The target is a STAS domain-containing protein from Kitasatospora. Its binding site is a largely hydrophobic surface formed by helices, bordered by loops that carry acidic residues and a phenylalanine.

Target sequence: MTDSAAGRFTATVRDSAAGPVVEAVGELDYDSAPRLRGVLQRALVVHPAPVMLVVDLAGVTFCDSAGLNALLMARLDAERQDTVVRLARPTHIVARVLEISGADKVFRVDPDLPTGTDTPAG

Starting minibinder, 65 residues: PPLPPPLEAFARGNSPEVRRIAQELHAELRRAAFRYGKDSPETERAYEAAFARFFEKMEALRRAQ

The predicted pose of the binder on its target:
């Protein structure tokens, strides 16, 4: 677990009523994207496979193509096992990155974290 | 829905060319955010232009493969 609040990137997994939630904090770029990708991969290979994996982006303040790639790769991996990856609470600039890149067309992007009653939709 | 072909190629790419194109995008985004701030219209326009160039290069690379 990373421990610095002074700008280091962290990605941690917690359980929720809607399934695992990956909480990402910091800048997503090619220095930090491997950390996020590893956490996402580990969250996907559990048994039983989750129906839904939520990536909470509320703490993400910058995202480049490497960050986008980590999310897209997780979506591809999740599809192999019928897990839906949902993005939640992007900051303004990250939401713009998702829109500009077209990733918002292949992810469900929510302003709030899903509850246990939400249905996973692609 | 399946990823559009340029996004799929980007998501799966590992070549030096893909890394160079990604690094160029990173540098453009960093410069815009530093120069104009994260929430400015100038930064948004710079992001739009940078991503347009990025996707043009990724599509060209995809067609060459």

Every structure and outcome here is a computed prediction, and none rests on a binding measurement. Each design makes one or more swaps in the working design, the best binder so far, which is replaced only when a variant outperforms it.

The first design makes the swap R30M in binder helix 2, where the arginine forms salt bridges with target E27 and D29 and lies against F62. The variant is predicted to bind much more weakly and cannot be placed reliably on the target. Methionine keeps a long, flexible chain but has no charge, so the lost pairing with the acidic loop is the likely cause.

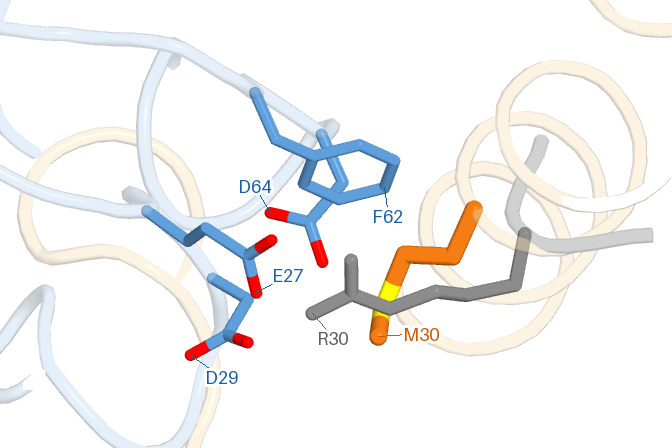
R30M overlaid on the working design, with the old side chain gray, the new one orange, and target E27, D29, F62 and D64 blue. Dashes in these pictures mark polar contacts in a single prediction; the text follows the consensus of the predictions, so the two can differ.

In helix 3, Y47R replaces a tyrosine that rests on target I93 and V97. This design underperforms badly in silico, and its binding mode is uncertain. A charged group is probably a poor substitute for an aromatic ring on this nonpolar patch.

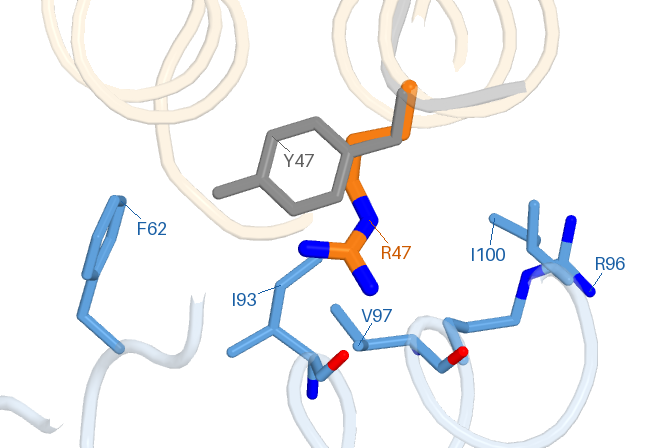
Y47R overlaid near target I93, R96 and V97.

E48N alters the next binder residue, which pairs with target R96 and touches I100. Predicted binding is far weaker, with no well-defined complex. Asparagine is neutral and shorter, so it may give up both the charge pairing and the reach to target I100.

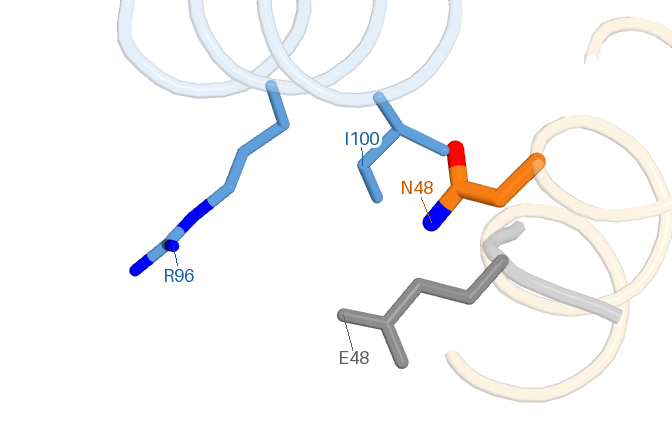
E48N beside target R96 and I100.

L25F changes a helix 2 leucine that contacts target S65. The variant falls far behind the working design in silico. No dependable structure is available to show why, though the larger, rigid ring may crowd this position.

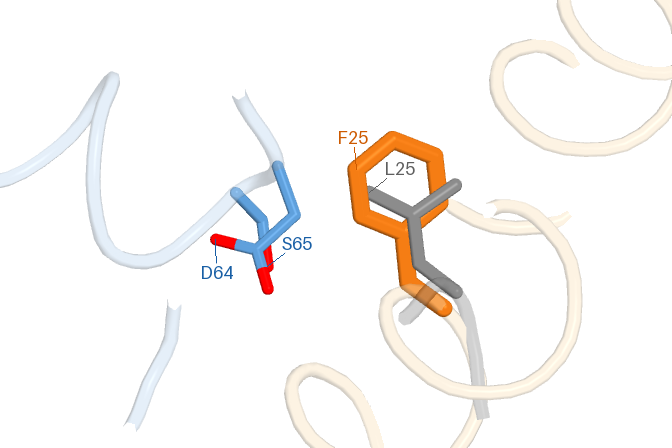
L25F with target D64 and S65.

In helix 1, A11M replaces an alanine whose only partner is target L72. This design is predicted to bind much more tightly and becomes the working design. Methionine reaches target N69, L72, M73 and L76, apparently covering a mostly hydrophobic surface that alanine leaves open. Nearby packing shifts: binder L7 gains contact with target L72 as binder F10 loses it, and binder L3 leaves target R75 and L76.

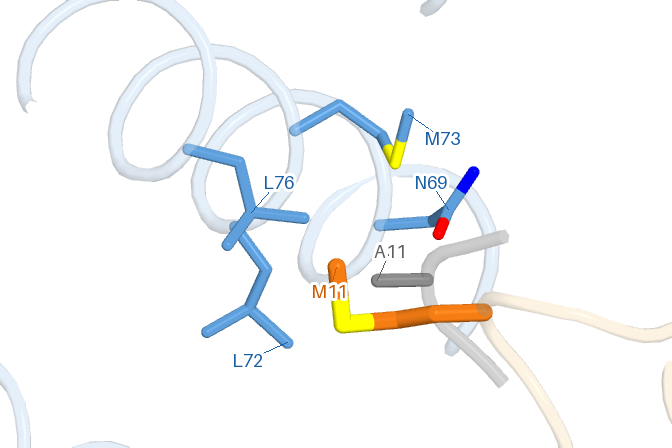
A11M among target N69, L72, M73 and L76.

F51W exchanges the helix 3 phenylalanine that now sits against target L68, V97 and I100. Modelled binding is weaker. Tryptophan keeps those partners and adds target D64 and S65, while binder P4 and L7 also gain contacts. However, binder M11 loses target L76 and binder Y47 loses target V97, suggesting that the bigger ring unsettles useful packing elsewhere.

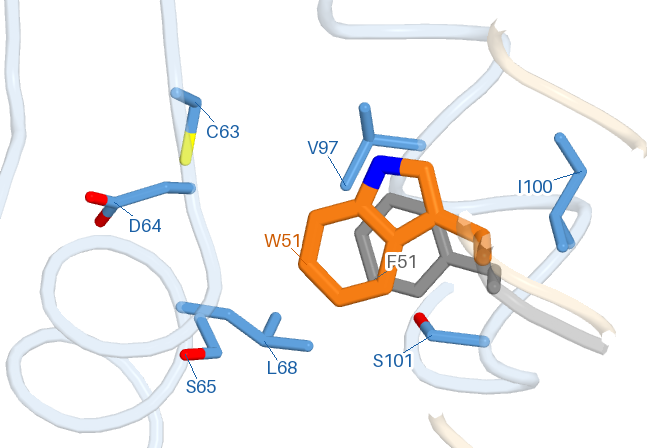
F51W with target D64, S65, L68, V97 and I100.

L25V/L29I/D39K changes two helix 2 leucines, the first touching target S65 and the second F62 and D64, along with a loop aspartate that grazes target H92 and I93. The combination strongly underperforms in silico and yields no trustworthy placement. Two β-branched residues could strain the helix, but the effects of the three swaps cannot be separated.

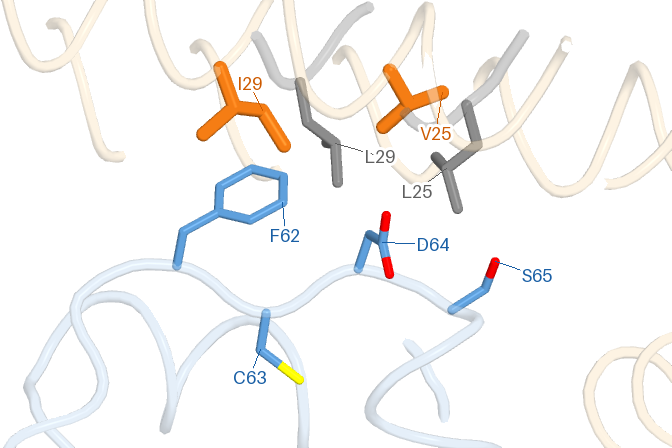
L25V and L29I near target F62, D64 and S65.

D39I alone replaces that loop aspartate at the fringe of target H92 and I93. The design is predicted to bind more weakly. Isoleucine makes no lasting contact with the target, and the contacts do not explain the decline.

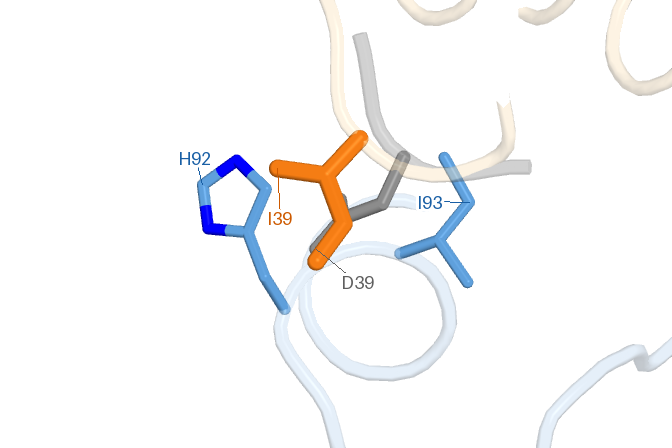
D39I with target H92 and I93.

F10L/L25A/R30F alters the helix 1 phenylalanine on target S65 and N69, the leucine on target S65, and the arginine paired with target E27 and D29. Computed binding is much weaker, and the complex is poorly defined. Losing the arginine's charge may be enough, given R30M, although the other swaps could contribute.

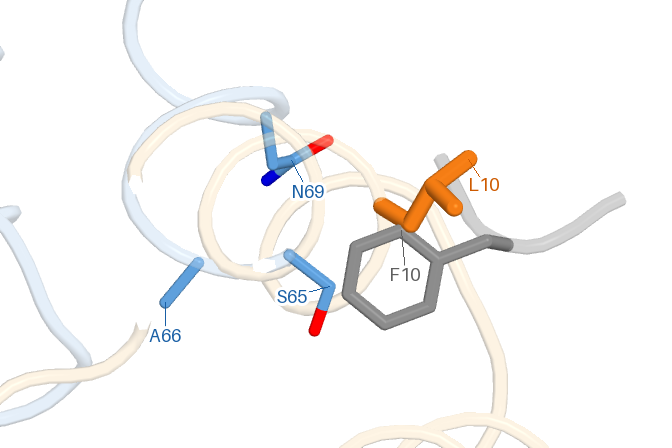
F10L overlaid beside target S65, A66 and N69.

Y47Q puts glutamine in place of the tyrosine covering target I93 and V97. The variant underperforms by a wide margin in silico, without a reliable binding mode. Glutamine is neutral, so this result and Y47R together point to the lost ring, more than added charge, as the shared problem.

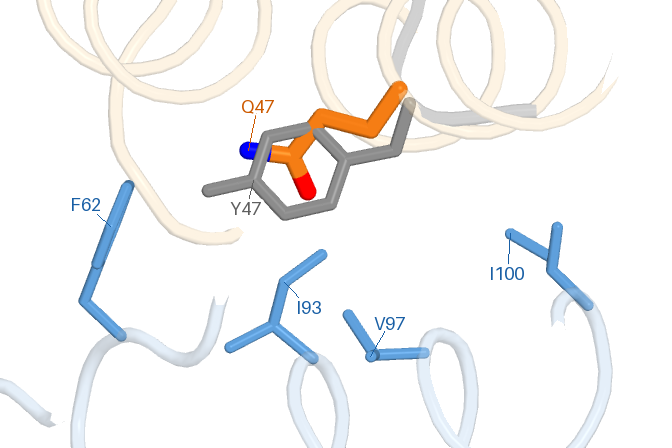
Y47Q overlaid near target F62, I93, V97 and I100.

In helix 3, E44H replaces a glutamate that hydrogen-bonds to target H92 and forms a salt bridge with R96. Much weaker binding is predicted, and the new contacts cannot be assigned. Histidine lacks the negative charge that seems to suit this basic edge of the site.

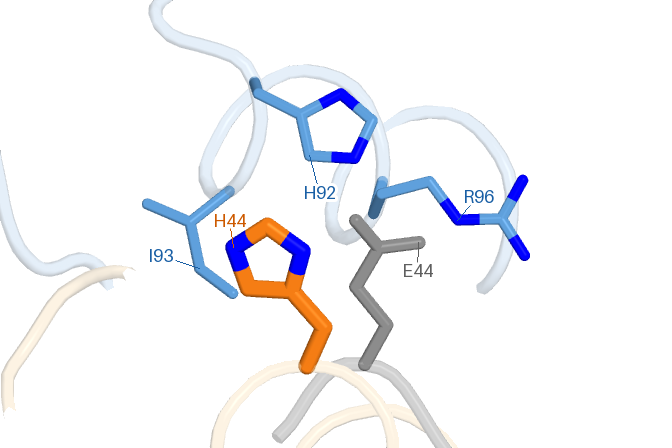
E44H beside target H92, I93 and R96.

F54L changes a helix 3 ring that leans on target S65. This design underperforms in silico. Leucine only brushes the serine, and a new contact between binder L25 and target D64 apparently does not make up for the smaller side chain.

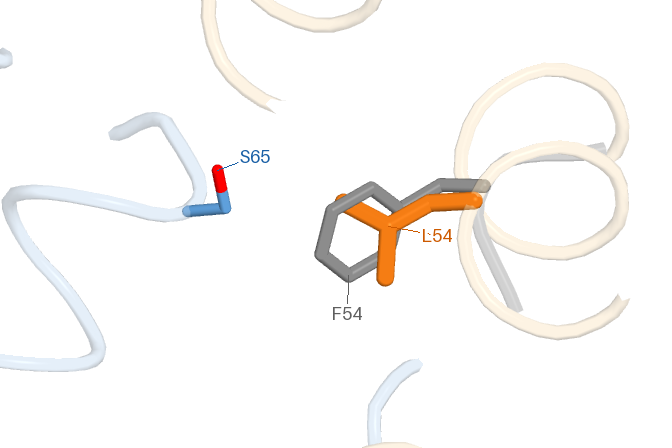
F54L next to target S65.

F10L/Y47S/F55S replaces three aromatic residues, which respectively meet target S65 and N69, I93 and V97, and S101. The design is expected to bind far more weakly, and no convincing complex emerges. The outcome fits the earlier swaps of binder Y47 but cannot be assigned to that position alone.

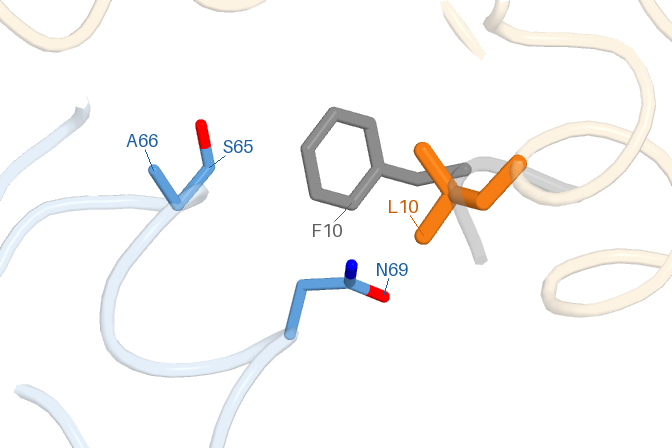
F10L, from F10L/Y47S/F55S, overlaid near target S65, A66 and N69.

In helix 2, H26D replaces a histidine that contacts target D29 and F62 and hydrogen-bonds to D64. The variant outperforms the working design in silico and is carried forward. Aspartate hydrogen-bonds to both the backbone and the side chain of target S65, which may outweigh its closeness to the like-charged target D64. Other shifts may also matter: binder A33 meets target F62 and binder K38 hydrogen-bonds to target T61, while binder L25 and F54 lose their packing against target S65.

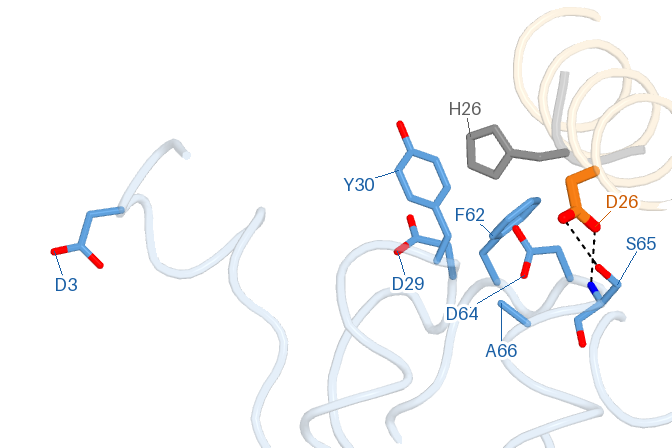
H26D with target D29, F62, D64 and S65.

D39T changes the loop aspartate, now in only glancing contact with target H92. Predicted binding is essentially unchanged, so the working design keeps D39. Threonine finds no steady partner either, and the contacts leave open why it is tolerated when isoleucine is not.

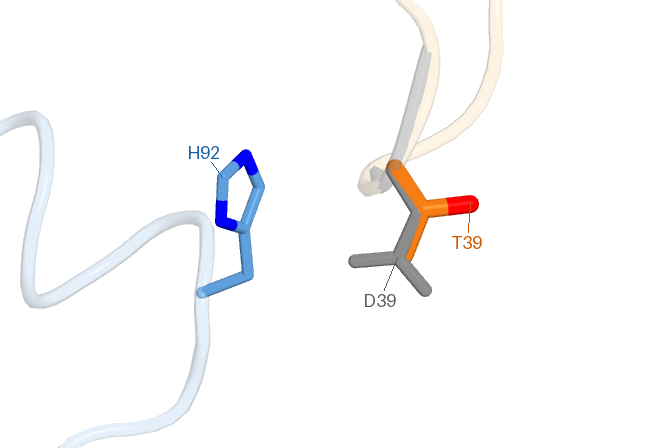
D39T near target H92.

P2S/K38P/E44D combines swaps at three separate places. Binder P2, near the N terminus, skims target V106. The loop residue K38 pairs with target E27 and hydrogen-bonds to T61, and binder E44 engages target H92 and R96. The combination is predicted to bind more tightly, and all three swaps enter the working design. Serine lightly touches target K105 and V106, while proline trades the lysine's polar contacts for packing against target I93. Aspartate keeps the hydrogen bond to target H92 and still touches R96, though without the salt bridge, and binder F51 loses target L68. Proline may help through its new contact or by stiffening the loop, but no design isolates it.

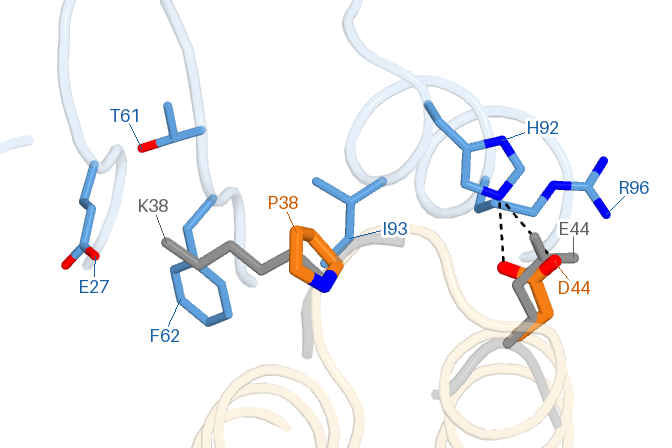
K38P and E44D with target E27, T61, H92, I93 and R96.

F10N replaces the helix 1 ring lying on target S65 and N69. The variant performs about equally in silico, and F10 is retained. Asparagine makes only faint contact with the same pair, which suggests that the ring adds little against these polar residues in this background.

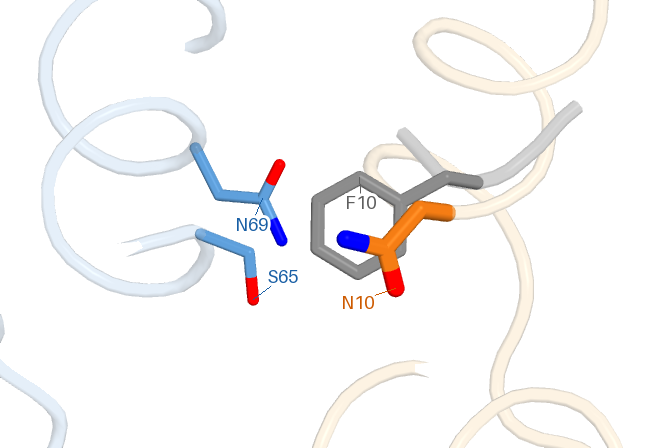
F10N beside target S65 and N69.

D26G/R30G/D44T replaces the aspartate bonded to target S65, the arginine bridging to target E27 and D29, and the aspartate bonded to target H92. Predicted binding weakens sharply. The glycines hardly reach the target, and threonine touches target R96 without the bond to H92. Binder L25 and F54 regain target S65, and binder F51 regains target L68. That packing probably cannot offset the lost polar bonds, and two glycines may also loosen helix 2, though each swap's share is unknown.

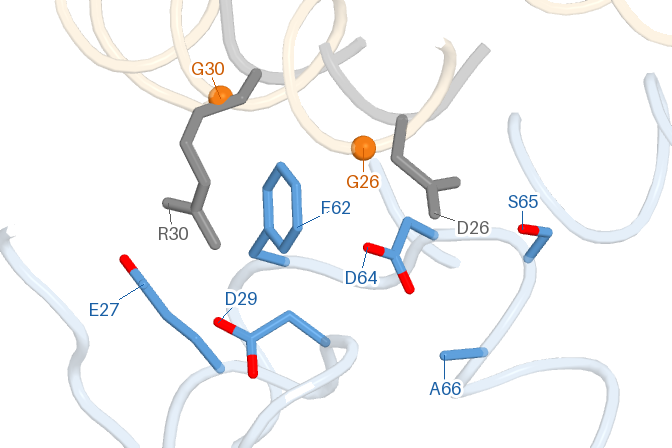
D26G and R30G with target E27, D29, F62, D64 and S65.

The best design overall carries P2S/A11M/H26D/K38P/E44D. It is predicted to bind much more tightly than the start, and its interface is modelled with confidence.

Final sequence: PSLPPPLEAFMRGNSPEVRRIAQELDAELRRAAFRYGPDSPETDRAYEAAFARFFEKMEALRRAQ

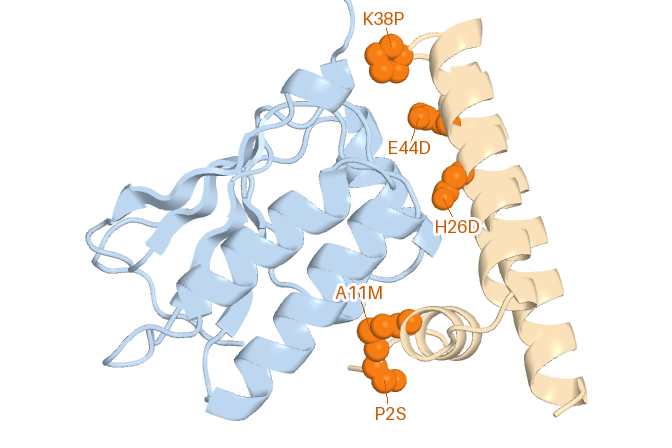
The final complex, with the target pale blue, the binder pale orange, and side chains that differ from the start as orange spheres.

The predictions favor a binder that covers the target's hydrophobic helices and places matched polar groups at their edges. The nonpolar contacts call for a long side chain such as methionine at binder position 11, against target L72, M73 and L76, and for aromatic rings at positions 47 and 51, over target I93, V97 and I100. Binder L3, L7, L29 and F55 add packing, and phenylalanine is preferred to leucine at 54. At the edges, the favored binder residues are arginine at 30 for target E27 and D29, aspartate at 26 for target S65, an acidic residue at 44 for target H92 and R96, and glutamate at 48 beside target I100. Proline at 38 is supported only as part of a combination, while position 10 tolerates asparagine and position 39 threonine. The predictions argue against removing the charge at binder positions 30, 44 or 48, replacing the ring at 47 with a polar chain, adding bulk at 25 or 51, and placing isoleucine at 39.